Researcher: The target is a DUF1877 family protein from Burkholderiales, and the starting design is a 68-residue minibinder.

Target sequence: MLTDILVASTEDIPAILSGESANWPILKFKALDNMVLAGLWSALGGTTATEFEGEKHLRAHTQERWVFEFPEDFVRRLSAAQSEAIPGISAVWAKHDEMVHMGAEGPAIEPLVEALTKFAREATSQGKRLFLSMSL

Starting binder: MRELKRLLRKAGSPQAALREFYRAWKKVNPELKFFFLTEEEREAEVSQPEYRELAKVLRARIAEIEAR

How does the binder sit?

Modeller: Its second helix lies against target M1, D33, E55 and W66. The following loop reaches a hydrophobic patch around target M99 and L112, the third helix pairs charges with target D4, K28 and K30, and the fourth covers target E64 and L136. All structures and outcomes here are computed, with designs judged by a predicted interface score rather than by experiment.

Researcher: Binder R59, in the fourth helix, forms a salt bridge with target E64 and touches L136. What does R59W do?

Modeller: It gives a poorer predicted binder, with no reliable placement on the target. Tryptophan cannot pair charges with E64, which may be the cause.

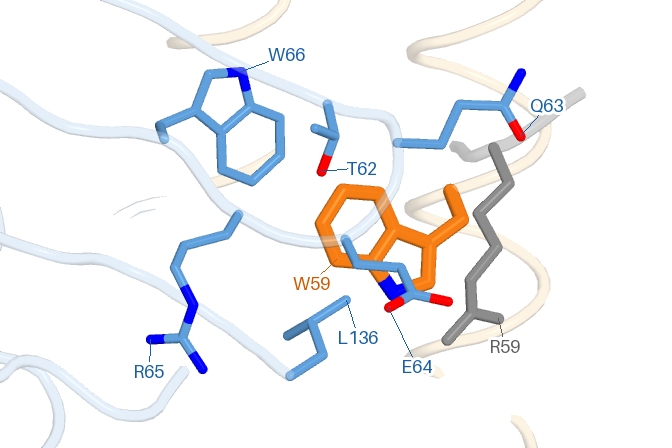
R59W near target E64 and L136, with the old side chain gray, the new one orange and target residues blue. In every panel, a dashed line is a polar contact in that particular model; the text goes by what most predictions agree on, which may be fewer bonds.

Researcher: E45, in the third helix, pairs with target K30. What about E45D?

Modeller: The design is level with the baseline. The shorter aspartate keeps the salt bridge, so either length seems adequate.

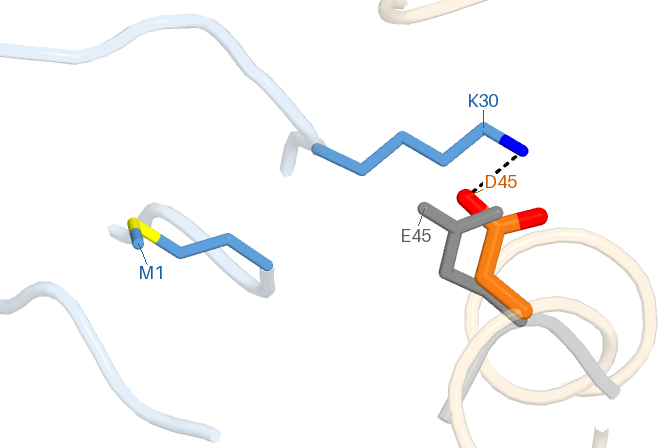
E45D beside target M1 and K30.

Researcher: Loop residue F36 rests on target F29. And F36L?

Modeller: The score is essentially unchanged. Leucine touches target L27, K28 and F29, suggesting that another hydrophobic group can stand in for the ring.

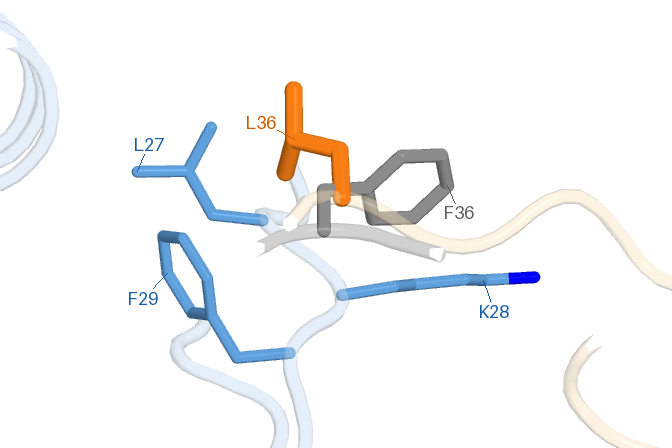
F36L beside target L27, K28 and F29.

Researcher: W25, in the second helix, only grazes target M1. How does W25L fare?

Modeller: It ties with the baseline. Leucine is just as peripheral, so this position probably contributes little.

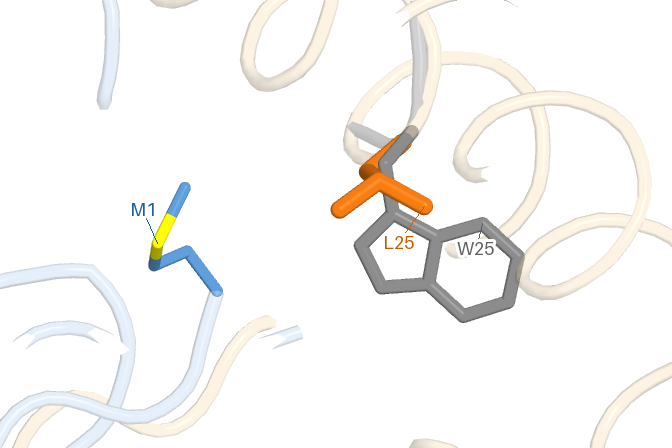
W25L near target M1, with the old binder overlaid on the new pose.

Researcher: Q15, on that helix, hydrogen-bonds to the target's E53 backbone and touches G54, E55 and F68. What happens with Q15G?

Modeller: The design is comparable by the score. The side-chain contacts vanish, but glycine's backbone hydrogen-bonds to target E55, perhaps compensating.

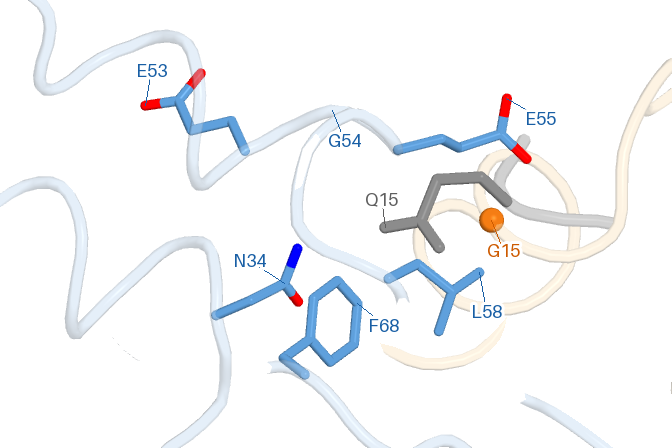
Q15G near target E53, G54, E55 and F68.

Researcher: Y51, in the fourth helix, lies against target M1 and L136 and hydrogen-bonds to M1's backbone. What about Y51Q?

Modeller: That design is inferior by the score, and its pose is uncertain. Glutamine can form hydrogen bonds, but presumably cannot replace the ring's broad packing surface.

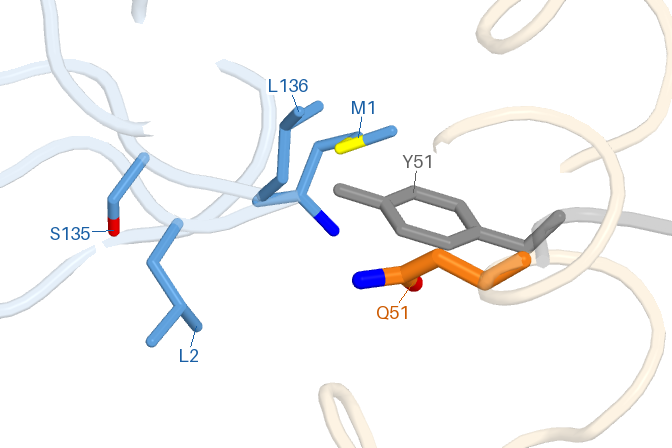
Y51Q near target M1 and L136.

Researcher: Back at the arginine paired with target E64, what does R59F give?

Modeller: A poorer predicted binder, without a dependable pose. Both aromatic replacements lose ground, which suggests that arginine's charge or flexibility matters.

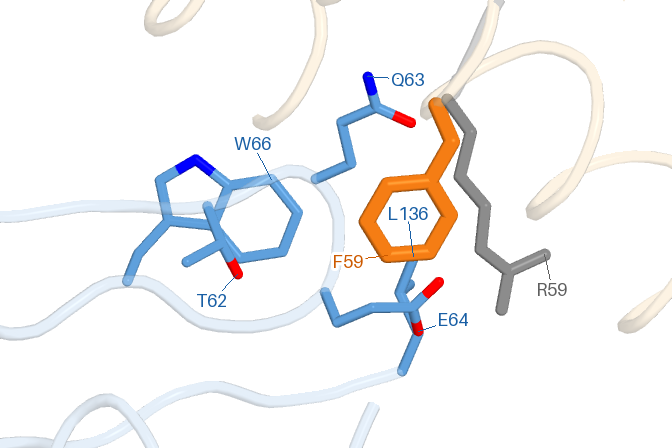
R59F overlaid on the earlier pose, near target E64 and L136.

Researcher: Loop residue F34 nestles among target M99, M102, I109 and L112. How does F34L compare?

Modeller: It scores about the same. Leucine keeps both methionines and trades the other partners for target A31 and L32, apparently an even exchange.

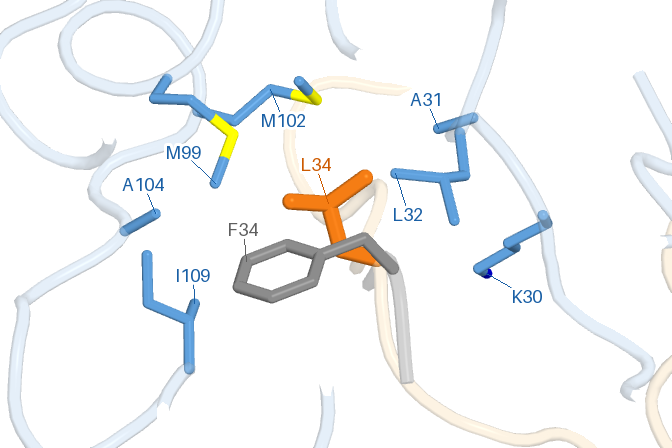
F34L among target A31, L32, M99 and M102.

Researcher: Y22, in the second helix, contacts target M1 and D33. And Y22H?

Modeller: The design matches the baseline. Histidine touches target A31 and hydrogen-bonds to D33, but that new bond brings no evident net gain.

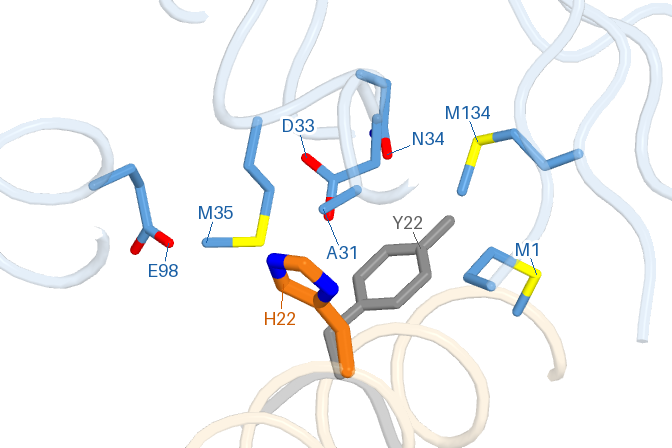
Y22H near target M1, A31 and D33.

Researcher: What about F34H, at the position facing target M99 and M102?

Modeller: There is no clear difference by the score. Histidine merely brushes target K30, while binder F35 picks up target A31, L32 and M99. The neighbouring ring may be covering for it.

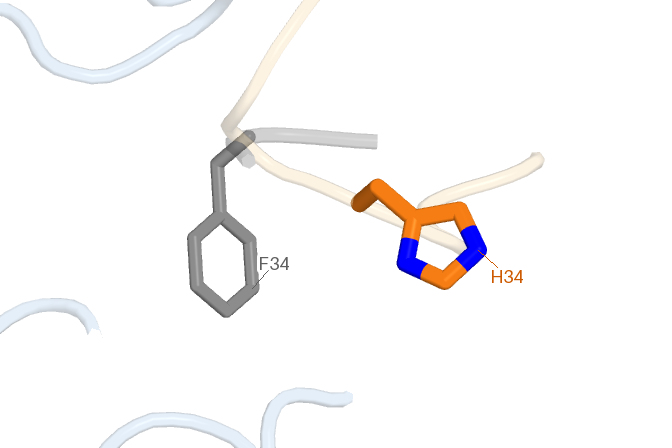
F34H, with the old binder overlaid on the new pose.

Researcher: And Y51V, replacing the tyrosine against target M1 and L136?

Modeller: It is a poorer predicted binder, too uncertainly placed to read contacts from. Neither polar glutamine nor small hydrophobic valine substitutes, so tyrosine's reach and ring probably count. The starting design remains the baseline.

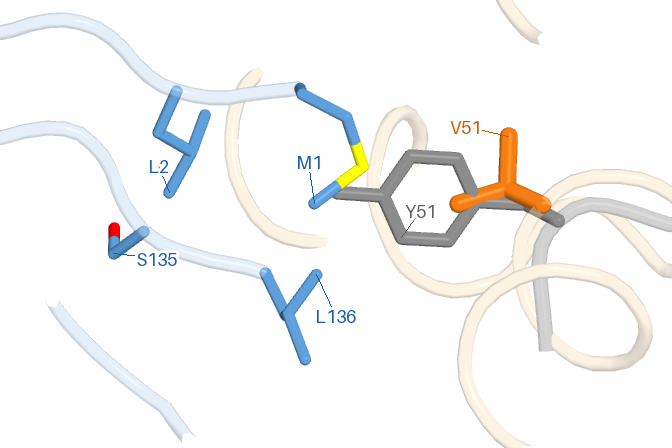
Y51V near target M1, L2 and L136.

Researcher: What does Y22N do, where tyrosine meets target M1 and D33?

Modeller: The design is a far better predicted binder and becomes the baseline. Asparagine touches D33 alone, while binder R23 gains target M35 and binder L37 gains target F29. Since histidine makes no difference, shedding the ring may let the binder settle, though these contacts hardly explain so large a gain.

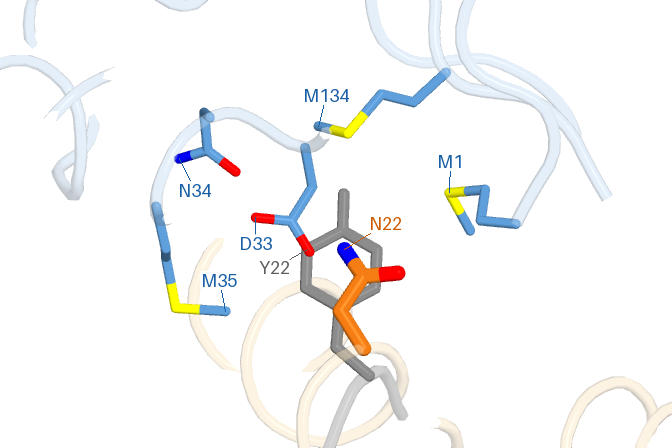
Y22N near target M1, D33 and M35.

Researcher: Loop residue L37 now leans on target F29 and K30. What about L37S?

Modeller: It is superior by the score, and the swap is kept. Serine only skims target K28, F29 and K30, while binder E45 gains a hydrogen bond to the target's M1 backbone. A small side chain may fit more easily beside this strand.

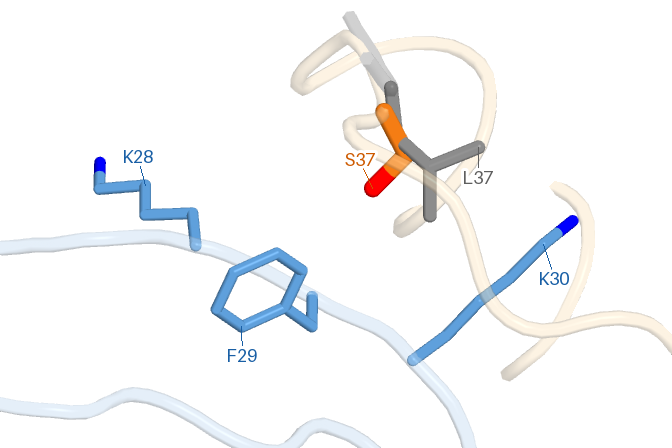
L37S beside target K28, F29 and K30.

Researcher: P14, at the start of the second helix, touches target H61. How does P14D fare?

Modeller: It makes a poorer predicted binder, so proline stays. Aspartate hydrogen-bonds to H61, but binder S13, L18 and N22 lose contacts with target E55, F68 and D33, respectively. Proline's rigidity may hold the helix in position.

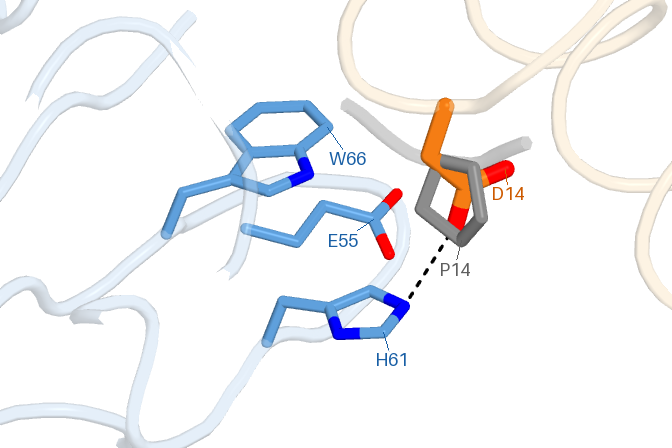
P14D near target E55, H61 and W66.

Researcher: Q15 still bonds to the target's E53 backbone and touches G54 and E55. And Q15V?

Modeller: This is a better predicted binder and the new baseline. Valine contacts target G54, E55, L58 and F68, and its backbone hydrogen-bonds to E55. Glycine makes that bond on the earlier baseline without a gain, so hydrophobic packing is the likelier benefit.

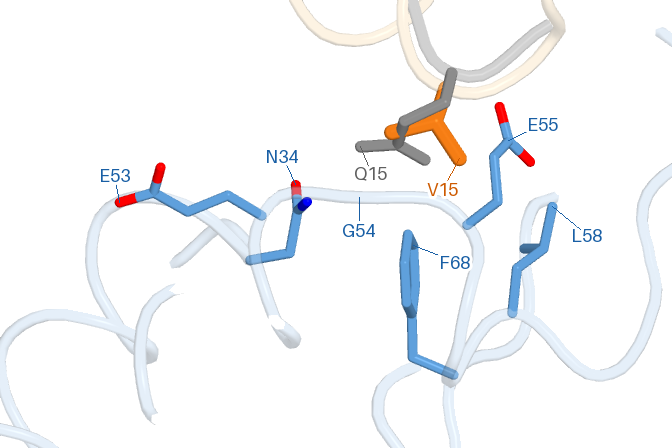
Q15V among target G54, E55, L58 and F68.

Researcher: Binder A55, in the fourth helix, sits against target L136. What happens with A55F?

Modeller: The design is far inferior by the score, so alanine stays. Phenylalanine reaches target E64 and L136, but binder R59 loses L136, and binder P14 and V15 lose backbone hydrogen bonds to target W66 and E55. The bulky ring may crowd R59 and shift the binder.

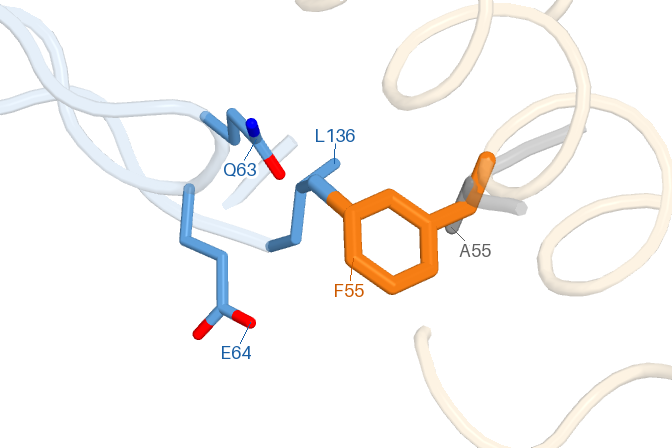
A55F near target Q63, E64 and L136.

Researcher: Loop residue F35 now touches target A31, L32, V36, M99 and L112, and shares a backbone hydrogen bond with K30. What about F35G?

Modeller: It gives a better predicted binder and is carried forward. Glycine keeps the backbone bond, binder F34 gains target W93 and I109, and binder S37 gains target F29, although binder E45 loses its salt bridge. Removing one ring plausibly lets its neighbour sink deeper into the patch.

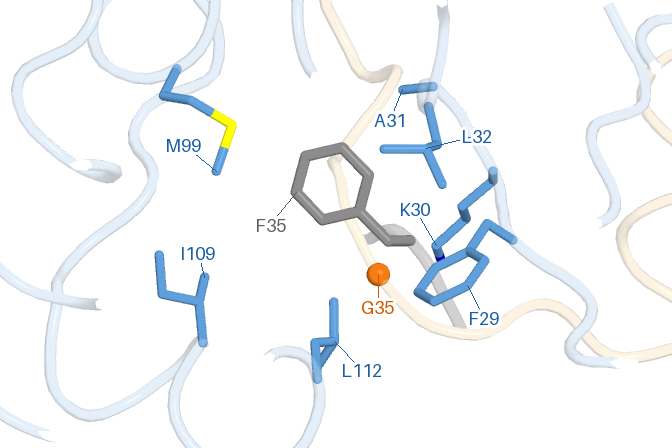
F35G near target K30, A31, L32, M99 and L112.

Researcher: Which design ranks highest overall?

Modeller: The one combining Q15V, Y22N, F35G and L37S, a far better predicted binder than the start.

Its sequence: MRELKRLLRKAGSPVAALREFNRAWKKVNPELKFGFSTEEEREAEVSQPEYRELAKVLRARIAEIEAR

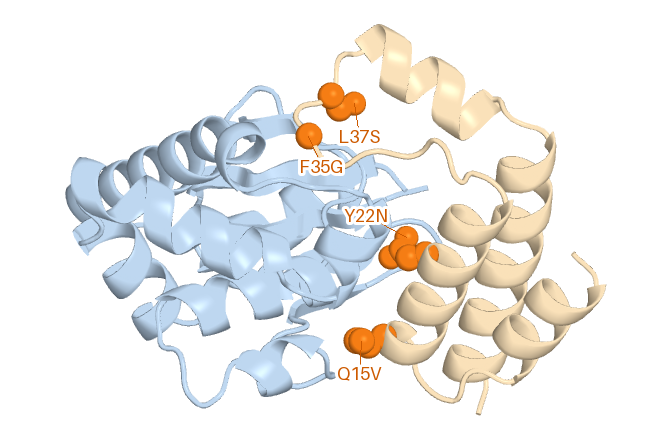
The final complex, with the target pale blue, the binder pale orange and side chains that differ from the start as orange spheres.

Researcher: What does this target want from a binder?

Modeller: The predictions favor tyrosine at binder position 51 against target M1 and L136, arginine at 59 against target E64, proline at 14, and a compact hydrophobic residue at 15 facing target L58 and F68. They prefer asparagine to either ring tried at 22. In the loop, they favor small residues at 35 and 37, whose backbones bond to the target strand while binder F34 and F36 cover the hydrophobic patch. Swaps at 25, 34, 36 and 45 are tolerated, at least in the starting design. The changes to avoid, by these predictions, are aromatics at 59, smaller replacements for Y51, aspartate at 14 and bulk at 55.